The target is a protein containing the N-terminal domain of a PadR transcription regulator. The site on it spans helices, strands and the loops between them.

Target sequence: MSTDDTTAGHLQELRRGTVVLGCLVRLREPDYGYALLESLNELGITVDANTLYPLLRRLEKQGLLTSEWNTDEARPRKFYRTSPAGEQLAGVLTADWKNIDRALTRLTSGDDR

Starting minibinder, 76 residues: GPEEKAEARFQYDELIEFFRESVEDGDMSDFKEFVKKSGIFEGNADRLVSLIDNGEYEEAEKFLKEIMKRYNYVDQ

The predicted pose of the binder on its target:
């Protein structure tokens, strides 16, 4: 594995948990999969379709997202909204992210107190 | 582009799942309403609904897949 491949793999591992939180927060505004994919990548939460679409299905089966079909366009599209349970989880994940950020900042700043 | 193909494939798979879950639940009413509202079915909607009403679910699924492929949800 080249140094570039090794770096990409570790970046993906670092970002893995952020995609779930990103989905739950972004889908407070209902949207379909491609629009969500674009939004997350523009924000720097790097994810591809092969990861995102199975995740959306899993979150819906867990009751963290709800969905409905939109038939207003020529092709119908399924779009998602964060459920009340999903919003509650988003709060938990956000709080834990802040704790992790605080801990890592202490380590990288060299604070030994 | 590749992103558009991935979205179309996802929507294809999700629509097939909607059909299958409706059959498993024993309630086709939401699926039939979807078919009647969706423009991709056009004149095919009546045949698809008729297959469903007759309990011909294997044939209905085959016909659904044919319609979706014809309207470029996925390549053949």
């Amino acid at each position: 594995m080249s140094t570039d491949d090794t770096t990409a793999g570790h970046l993906q591992e670092l970002r893995r948990g952020t995609v779930v939180l990103g989905c739950l927060v972004r889908l407070r505004e209902p949207d379909y999969g491609y629009a969500l994919l674009e939004s997350l990548n523009e924000l720097g939460i790097t994810v591809d379709a092969n990861t995102l679409y199975p995740l959306l299905r899993r979150l819906e089966k867990q009751g963290l997202l709800t969905s409905e079909w939109n038939t207003d366009e020529a092709r119908p599209r399924k779009f998602y909204r964060t459920s009340p349970a999903g919003e509650q989880l988003a709060g938990v994940l956000t709080a834990d992210w802040k704790n992790i950020d605080r801990a890592l900042t202490r380590l990288t700043s060299g604070d030994d107190r | 582009g590749p992103e558009e193909k991935a979205e179309a494939r996802f929507q294809y798979d999700e629509l097939i799942e909607f059909f299958r879950e409706s059959v498993e639940d024993g309630d086709m009413s939401d699926f039939k309403e979807f078919v009647k509202k969706s423009g991709i079915f056009e004149g095919n909607a009546d045949r698809l609904v008729s297959l469903i009403d007759n309990g011909e679910y294997e044939e209905a699924e085959k016909f659904l897949k044919e319609i979706m492929k014809r309207y470029n949800y996925v390549d053949q």

The target's helices supply Tyr34, Glu38, Tyr53, Arg57 and Lys61, among others. Its strands supply Trp69, Arg77, Lys78 and Tyr80, with a loop running through Thr71 to Pro76. The binder lays its first helix across the site, while its second helix and loops meet the target's loop. All structures and changes in binding here are computed by a model, and none is measured. Each design is made from, and compared with, the best design so far.

Q: Binder Asn72, in a loop near the end of the chain, only grazes target Arg75. What does p.Asn72Glu do?

A: Predicted binding is about the same, so the starting design stays. Glu72 also just brushes Arg75, and the opposite charges form no salt bridge. Small gains elsewhere, such as binder Glu3 against target Leu37, make no evident difference.

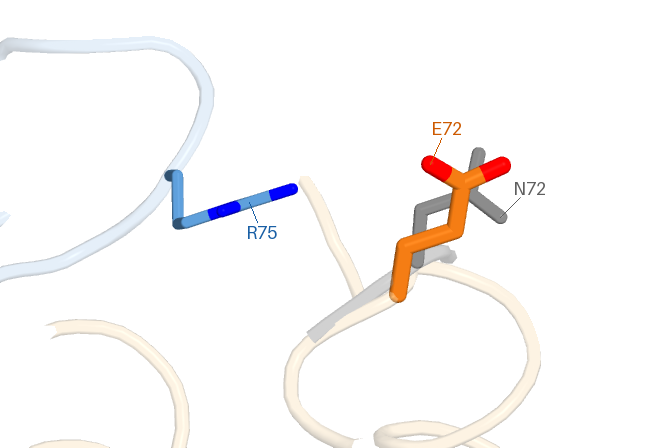
The mutation p.Asn72Glu is shown near target Arg75, with the old side chain in gray, the new one in orange and the target in blue. Only one of the repeated predictions is pictured each time, with dashes for its possible hydrogen bonds; only those that persist from model to model count as bonds in the text.

Q: What if the same Asn72, at the fringe of target Arg75, becomes hydrophobic through p.Asn72Met?

A: The mutation is predicted to be harmless but no help, and it is not kept. Met72 skims target Arg75 and Pro76, probably burying too little surface to matter. Elsewhere some packing is added, and binder Tyr73 loses its hydrogen bond to the target's Pro76 backbone.

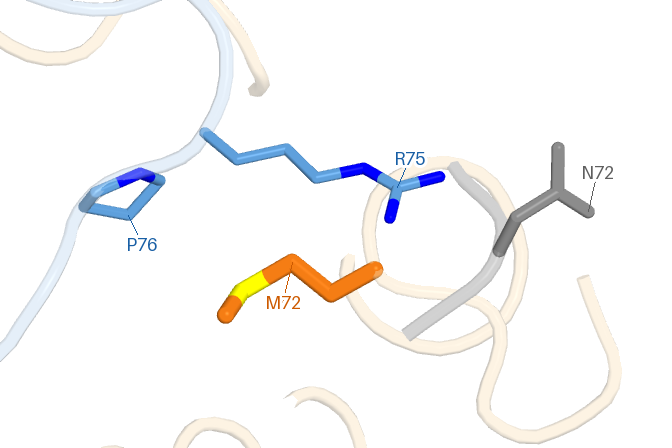
Target Arg75 and Pro76 are drawn beside p.Asn72Met, with the old binder laid onto the new pose.

Q: Binder Glu21, in helix 1, lightly touches target Arg57 and Lys61, and binder Gly39, in a loop, has no lasting contact. How do p.Glu21Asp and p.Gly39Pro fare together?

A: By the model, binding is about as likely as before, and the pair is set aside. Asp21 finds no stable partner, while Pro39 rests on target Glu73. Binder Gln11 gains packing on target Lys78 as binder Lys37 leaves target Thr71, so gains and losses may cancel.

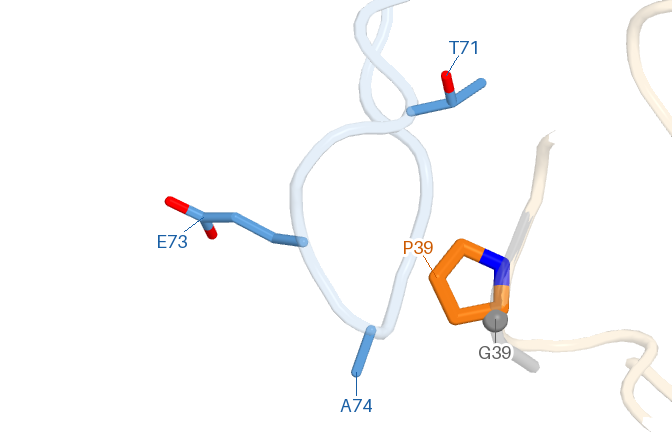
The view of p.Gly39Pro includes target Thr71, Glu73 and Ala74.

Q: The binder's loop residue Tyr73 lies against target Arg75 and hydrogen-bonds to the backbone of target Pro76. What follows from p.Tyr73Glu?

A: Predicted binding hardly moves, and the starting design remains the best so far. The new glutamate keeps no regular contact with the target, and binder Lys37 again leaves target Thr71. The tyrosine's contacts therefore seem to contribute little.

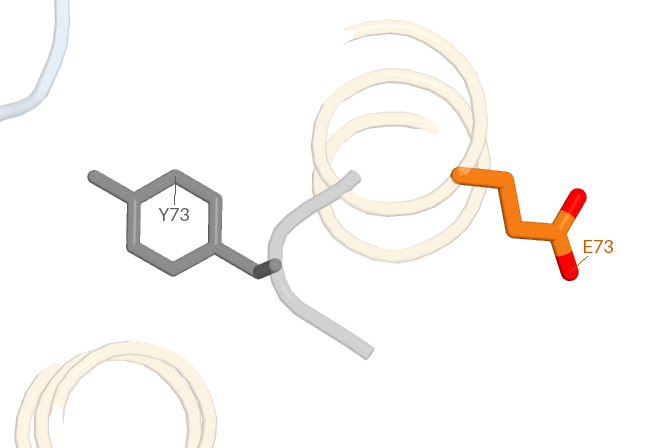
The mutation p.Tyr73Glu appears with the old binder laid onto the new pose and no target residue near enough to draw.

Q: Binder Glu3, at the start of helix 1, leans on target Tyr34. What does reversing its charge with p.Glu3Arg do?

A: This design is more likely to bind, by the model, and becomes the best so far. Arg3 still meets Tyr34 and adds a salt bridge to target Glu38, a plausible source of the gain. Nearby, binder Glu7 trades its hydrogen bonds to target Tyr34 and Tyr53 for a salt bridge with target Arg77, and binder Ala6 settles against Tyr34.

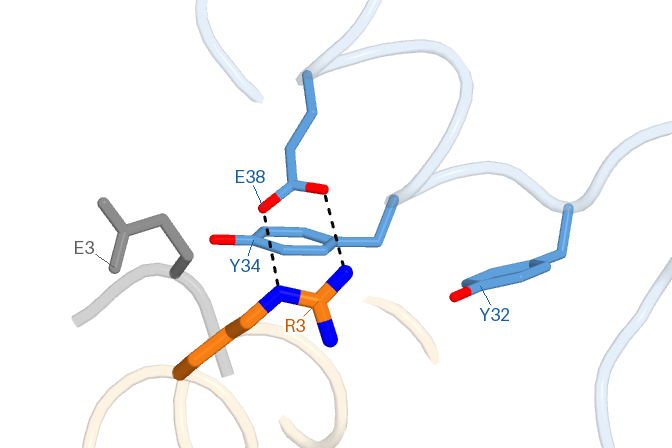
Target Tyr32, Tyr34 and Glu38 surround p.Glu3Arg, with the old binder laid onto the new pose.

Q: Binder Lys37, in helix 2, rests against target Thr71. How does p.Lys37Asn compare?

A: The prediction is essentially unchanged, so lysine stays. The shorter Asn37 scarcely reaches Thr71, which suggests that this contact is dispensable.

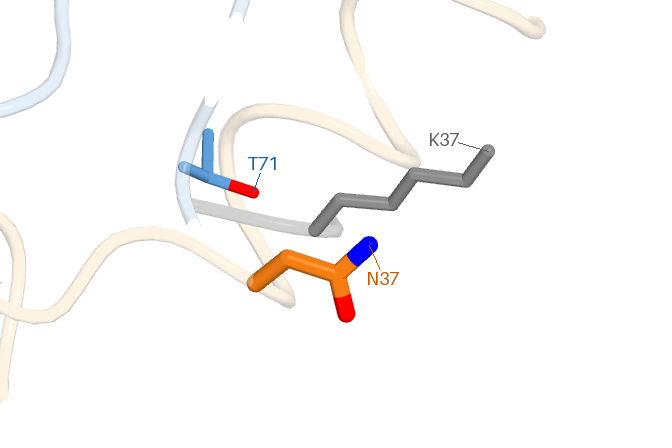
The mutation p.Lys37Asn is shown with target Thr71.

Q: In the best design so far, binder Glu21 forms a salt bridge with target Arg57. What does p.Glu21Asp do on its own?

A: It is predicted to be helpful and is carried forward. Asp21 pairs with both Arg57 and Lys61 of the target, so the shorter side chain seems to place its charge better. It makes neither bridge in the earlier design with Pro39 and without Arg3, a sign that its value depends on the surrounding sequence.

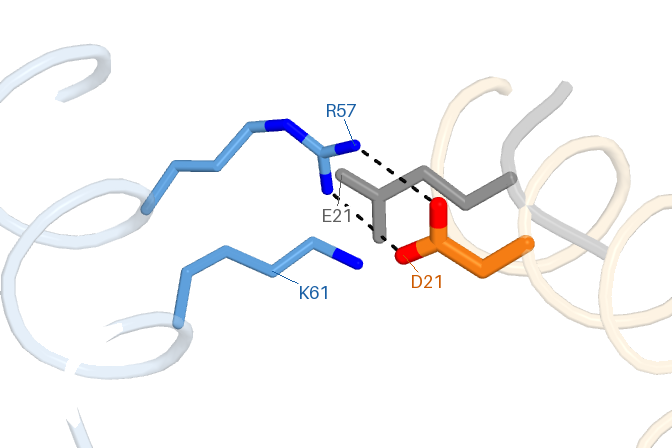
Target Arg57 and Lys61 are drawn beside p.Glu21Asp.

Q: Binder Glu17, in helix 1, touches target Tyr53 and forms a salt bridge with target Arg57. Binder Phe34, in helix 2, sits against target Trp69, Thr71 and Pro76. What comes of p.Glu17Asp with p.Phe34Trp?

A: The pair is predicted to be very harmful and is dropped. Asp17 keeps the salt bridge and adds a hydrogen bond to Tyr53. Trp34 keeps Pro76 and bonds to the backbone of target Ala74, but loses Trp69 and Thr71. The binder shifts, and its Glu7 parts from target Arg77. The bulkier ring may fit poorly, though neither mutation can be blamed alone.

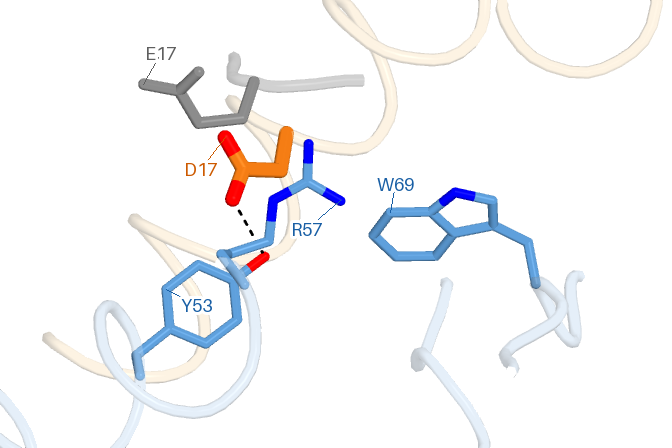
The view of p.Glu17Asp includes target Tyr53, Arg57 and Trp69.

Q: Binder Phe10, in helix 1, nestles among target Gly33, Ala49, Leu52, Tyr53 and Leu56. What happens with p.Phe10Thr?

A: The model finds binding about equally likely, and phenylalanine is retained. Thr10 touches only Tyr53, to which it also hydrogen-bonds, while binder Asp13 loses its hold on that residue. The new bond may compensate in part, but the contacts do not explain why so much lost packing costs so little.

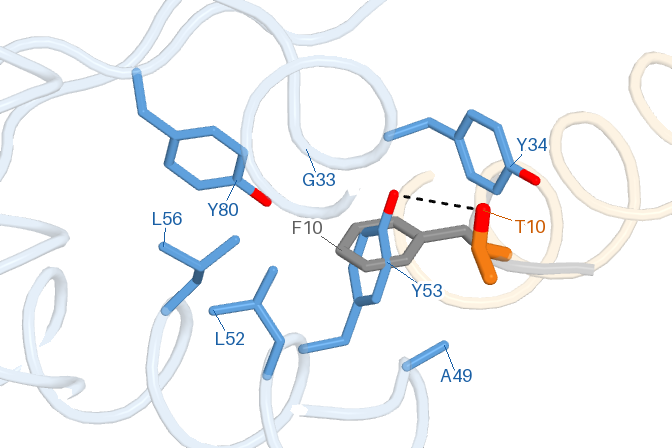
Target Gly33, Tyr34, Ala49, Leu52, Tyr53, Leu56 and Tyr80 surround p.Phe10Thr.

Q: Binder Glu17 lies against target Tyr53 and Arg57 and pairs with the arginine's charge. What if p.Glu17Gly removes its side chain?

A: Binding becomes more likely, by the model, and this is now the best design so far. Gly17 has only a glancing contact with Tyr53, while the backbone of binder Tyr71 gains a hydrogen bond to target Arg75. Losing a salt bridge and putting glycine in a helix are usually costly. The extra room may let the binder settle better, but the contacts give no clear reason.

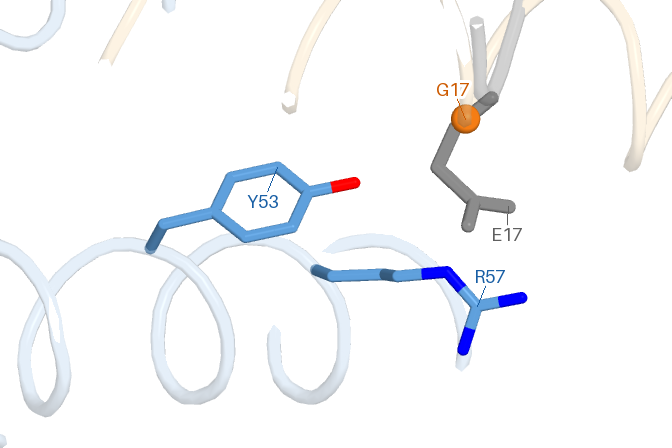
The mutation p.Glu17Gly is shown with target Tyr53 and Arg57.

Q: Binder Glu14, midway along helix 1, fits among target Tyr53, Trp69, Lys78 and Tyr80, and hydrogen-bonds to Tyr80. What is the effect of p.Glu14Lys?

A: The design is far less likely to bind, by the model, and glutamate stays. The model cannot place this binder reliably, so its contacts are unknown. Lysine probably clashes in charge with target Lys78, and it cannot accept a hydrogen bond from Tyr80.

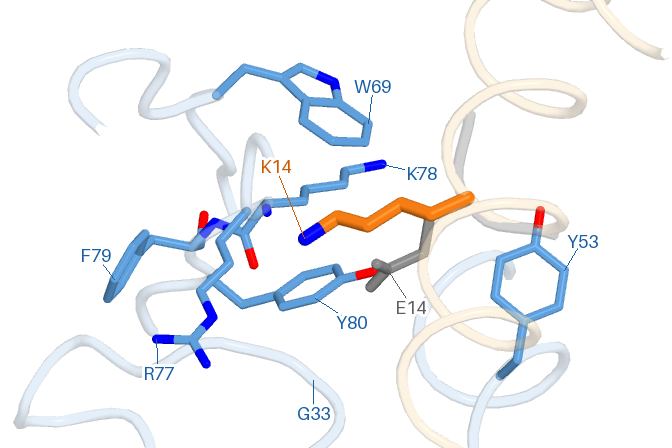
The p.Glu14Lys variant is laid onto the earlier design's pose, among target residues including Tyr53, Trp69, Lys78 and Tyr80.

Q: The binder's loop residue Gly39 still has no regular partner on the target. How does p.Gly39Pro fare alone?

A: The mutation is predicted to be helpful and joins the best design so far. Pro39 presses against target Ala74, whereas in the earlier paired design it meets target Glu73. Its ring offers a small nonpolar surface and restricts the backbone, which may steady the loop against the target.

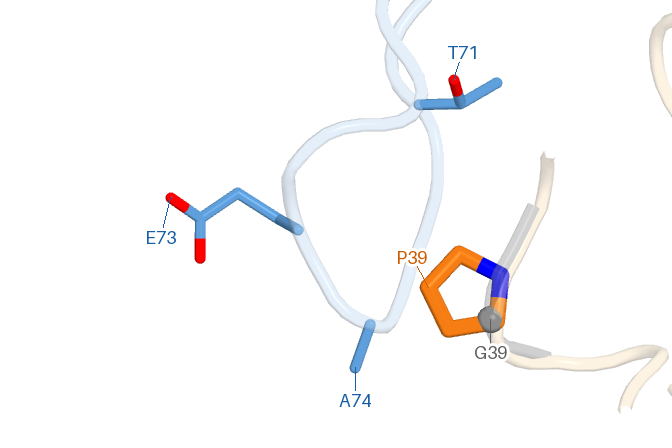
Target Thr71, Glu73 and Ala74 are drawn beside p.Gly39Pro.

Q: Binder Asp21 forms salt bridges with target Arg57 and Lys61. What does p.Asp21Tyr bring?

A: The model makes binding much less likely, so aspartate is kept. Tyr21 lies against target Tyr53 and Arg57, but both bridges are gone. Binder Asp13 also leaves target Tyr53, and binder Glu14 leaves target Trp69. Aromatic packing apparently cannot replace a negative charge at this basic patch.

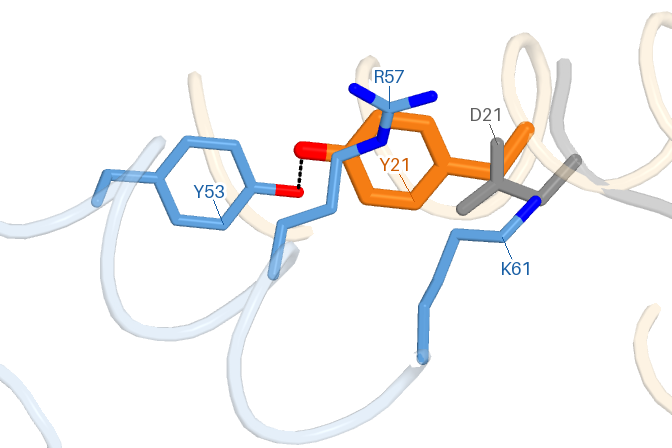
The view of p.Asp21Tyr includes target Tyr53, Arg57 and Lys61.

Q: Binder Leu15, in helix 1, touches target Trp69, and binder Tyr71, in helix 4, hydrogen-bonds through its backbone to target Arg75. What do p.Leu15Ile and p.Tyr71Glu do together?

A: They are predicted to be helpful, and both are carried forward. Ile15 and Glu71 preserve those contacts, and binder Ile40 comes to rest on Arg75. Isoleucine may fit the tryptophan better, or glutamate may suit the nearby positive charge, but their contributions cannot be separated.

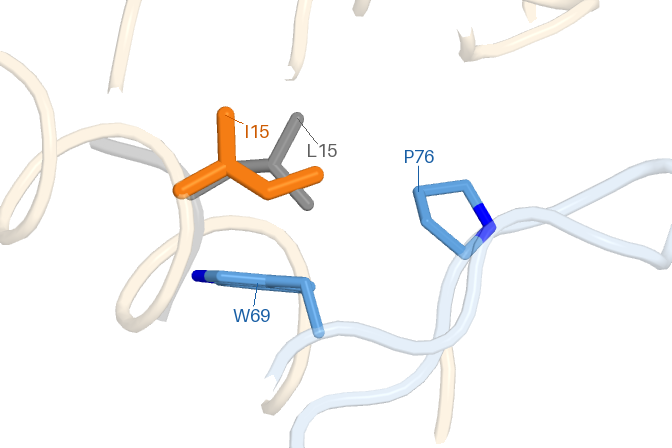
The mutation p.Leu15Ile is shown with target Trp69 and Pro76.

Q: Binder Ile15 now sits against target Trp69. How does p.Ile15Lys compare?

A: It is predicted to be strongly harmful, and isoleucine stays. Lys15 still meets Trp69 and also reaches target Pro76, hydrogen-bonding to its backbone. However, binder Glu7 loses its bridge to target Arg77, and binder Phe10 pulls away from target Leu52 and Leu56. A charge in this nonpolar spot probably costs more than the added contacts return.

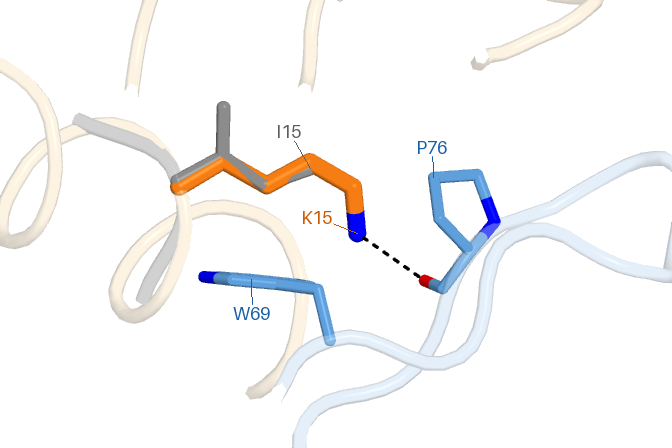
Target Trp69 and Pro76 are drawn beside p.Ile15Lys.

Q: Binder Lys37 leans on target Thr71. What does the charge reversal p.Lys37Glu do?

A: Predicted binding stays level, and the mutation is not adopted. Glu37 rests on Thr71 too. Since lysine, asparagine and glutamate are all tolerated, charge seems to matter little here.

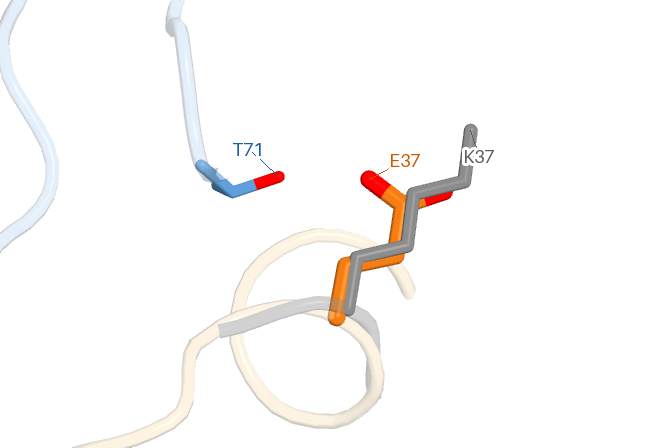
The view of p.Lys37Glu includes target Thr71.

Q: Binder Phe34 contacts target Trp69, Thr71 and Pro76. What happens when p.Phe34Tyr adds a hydroxyl to its ring?

A: This design is less likely to bind, by the model, so phenylalanine remains. The binder's new tyrosine touches the same residues, so the contacts do not explain the loss. Its hydroxyl may be partly buried without a hydrogen-bond partner.

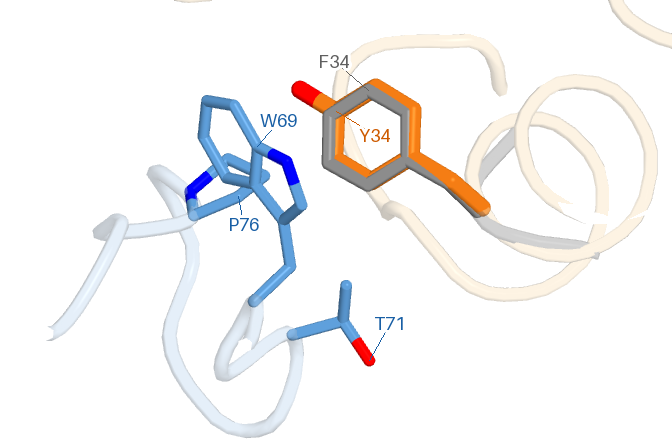
Target Trp69, Thr71 and Pro76 surround p.Phe34Tyr.

Q: Which design is best overall?

A: It is the one carrying p.Glu3Arg, p.Leu15Ile, p.Glu17Gly, p.Glu21Asp, p.Gly39Pro and p.Tyr71Glu. By the model, it is far more likely to bind than the starting design, and its interface is predicted with confidence.

Its sequence: GPREKAEARFQYDEIIGFFRDSVEDGDMSDFKEFVKKSPIFEGNADRLVSLIDNGEYEEAEKFLKEIMKRENYVDQ

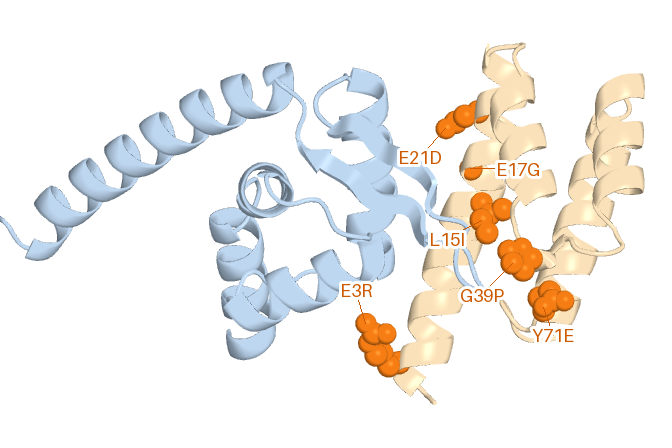
The whole final complex shows the target in pale blue and the binder in pale orange, with side chains that differ from the start as orange spheres.

Q: What does this target want from a binder?

A: The predictions favor a first helix whose charges complement the site. That means binder Arg3 facing target Glu38, binder Glu7 facing target Arg77, binder Glu14 beside target Lys78 and Tyr80, and binder Asp21 reaching target Arg57 and Lys61. Around target Trp69 they favor nonpolar side chains, supplied by binder Ile15, Phe18 and Phe34. They also prefer glycine to glutamate at binder position 17 and, with the earlier gains in place, proline at 39 against the target's loop. Binder Ile15 and Glu71 improve on the original residues only as a tested pair.

Binder positions 37, 72 and 73 tolerate the replacements tried, as does the well-packed position 10. The predictions argue against lysine at binder position 14 or 15, tyrosine at 21 or 34, and the combination of aspartate at 17 with tryptophan at 34.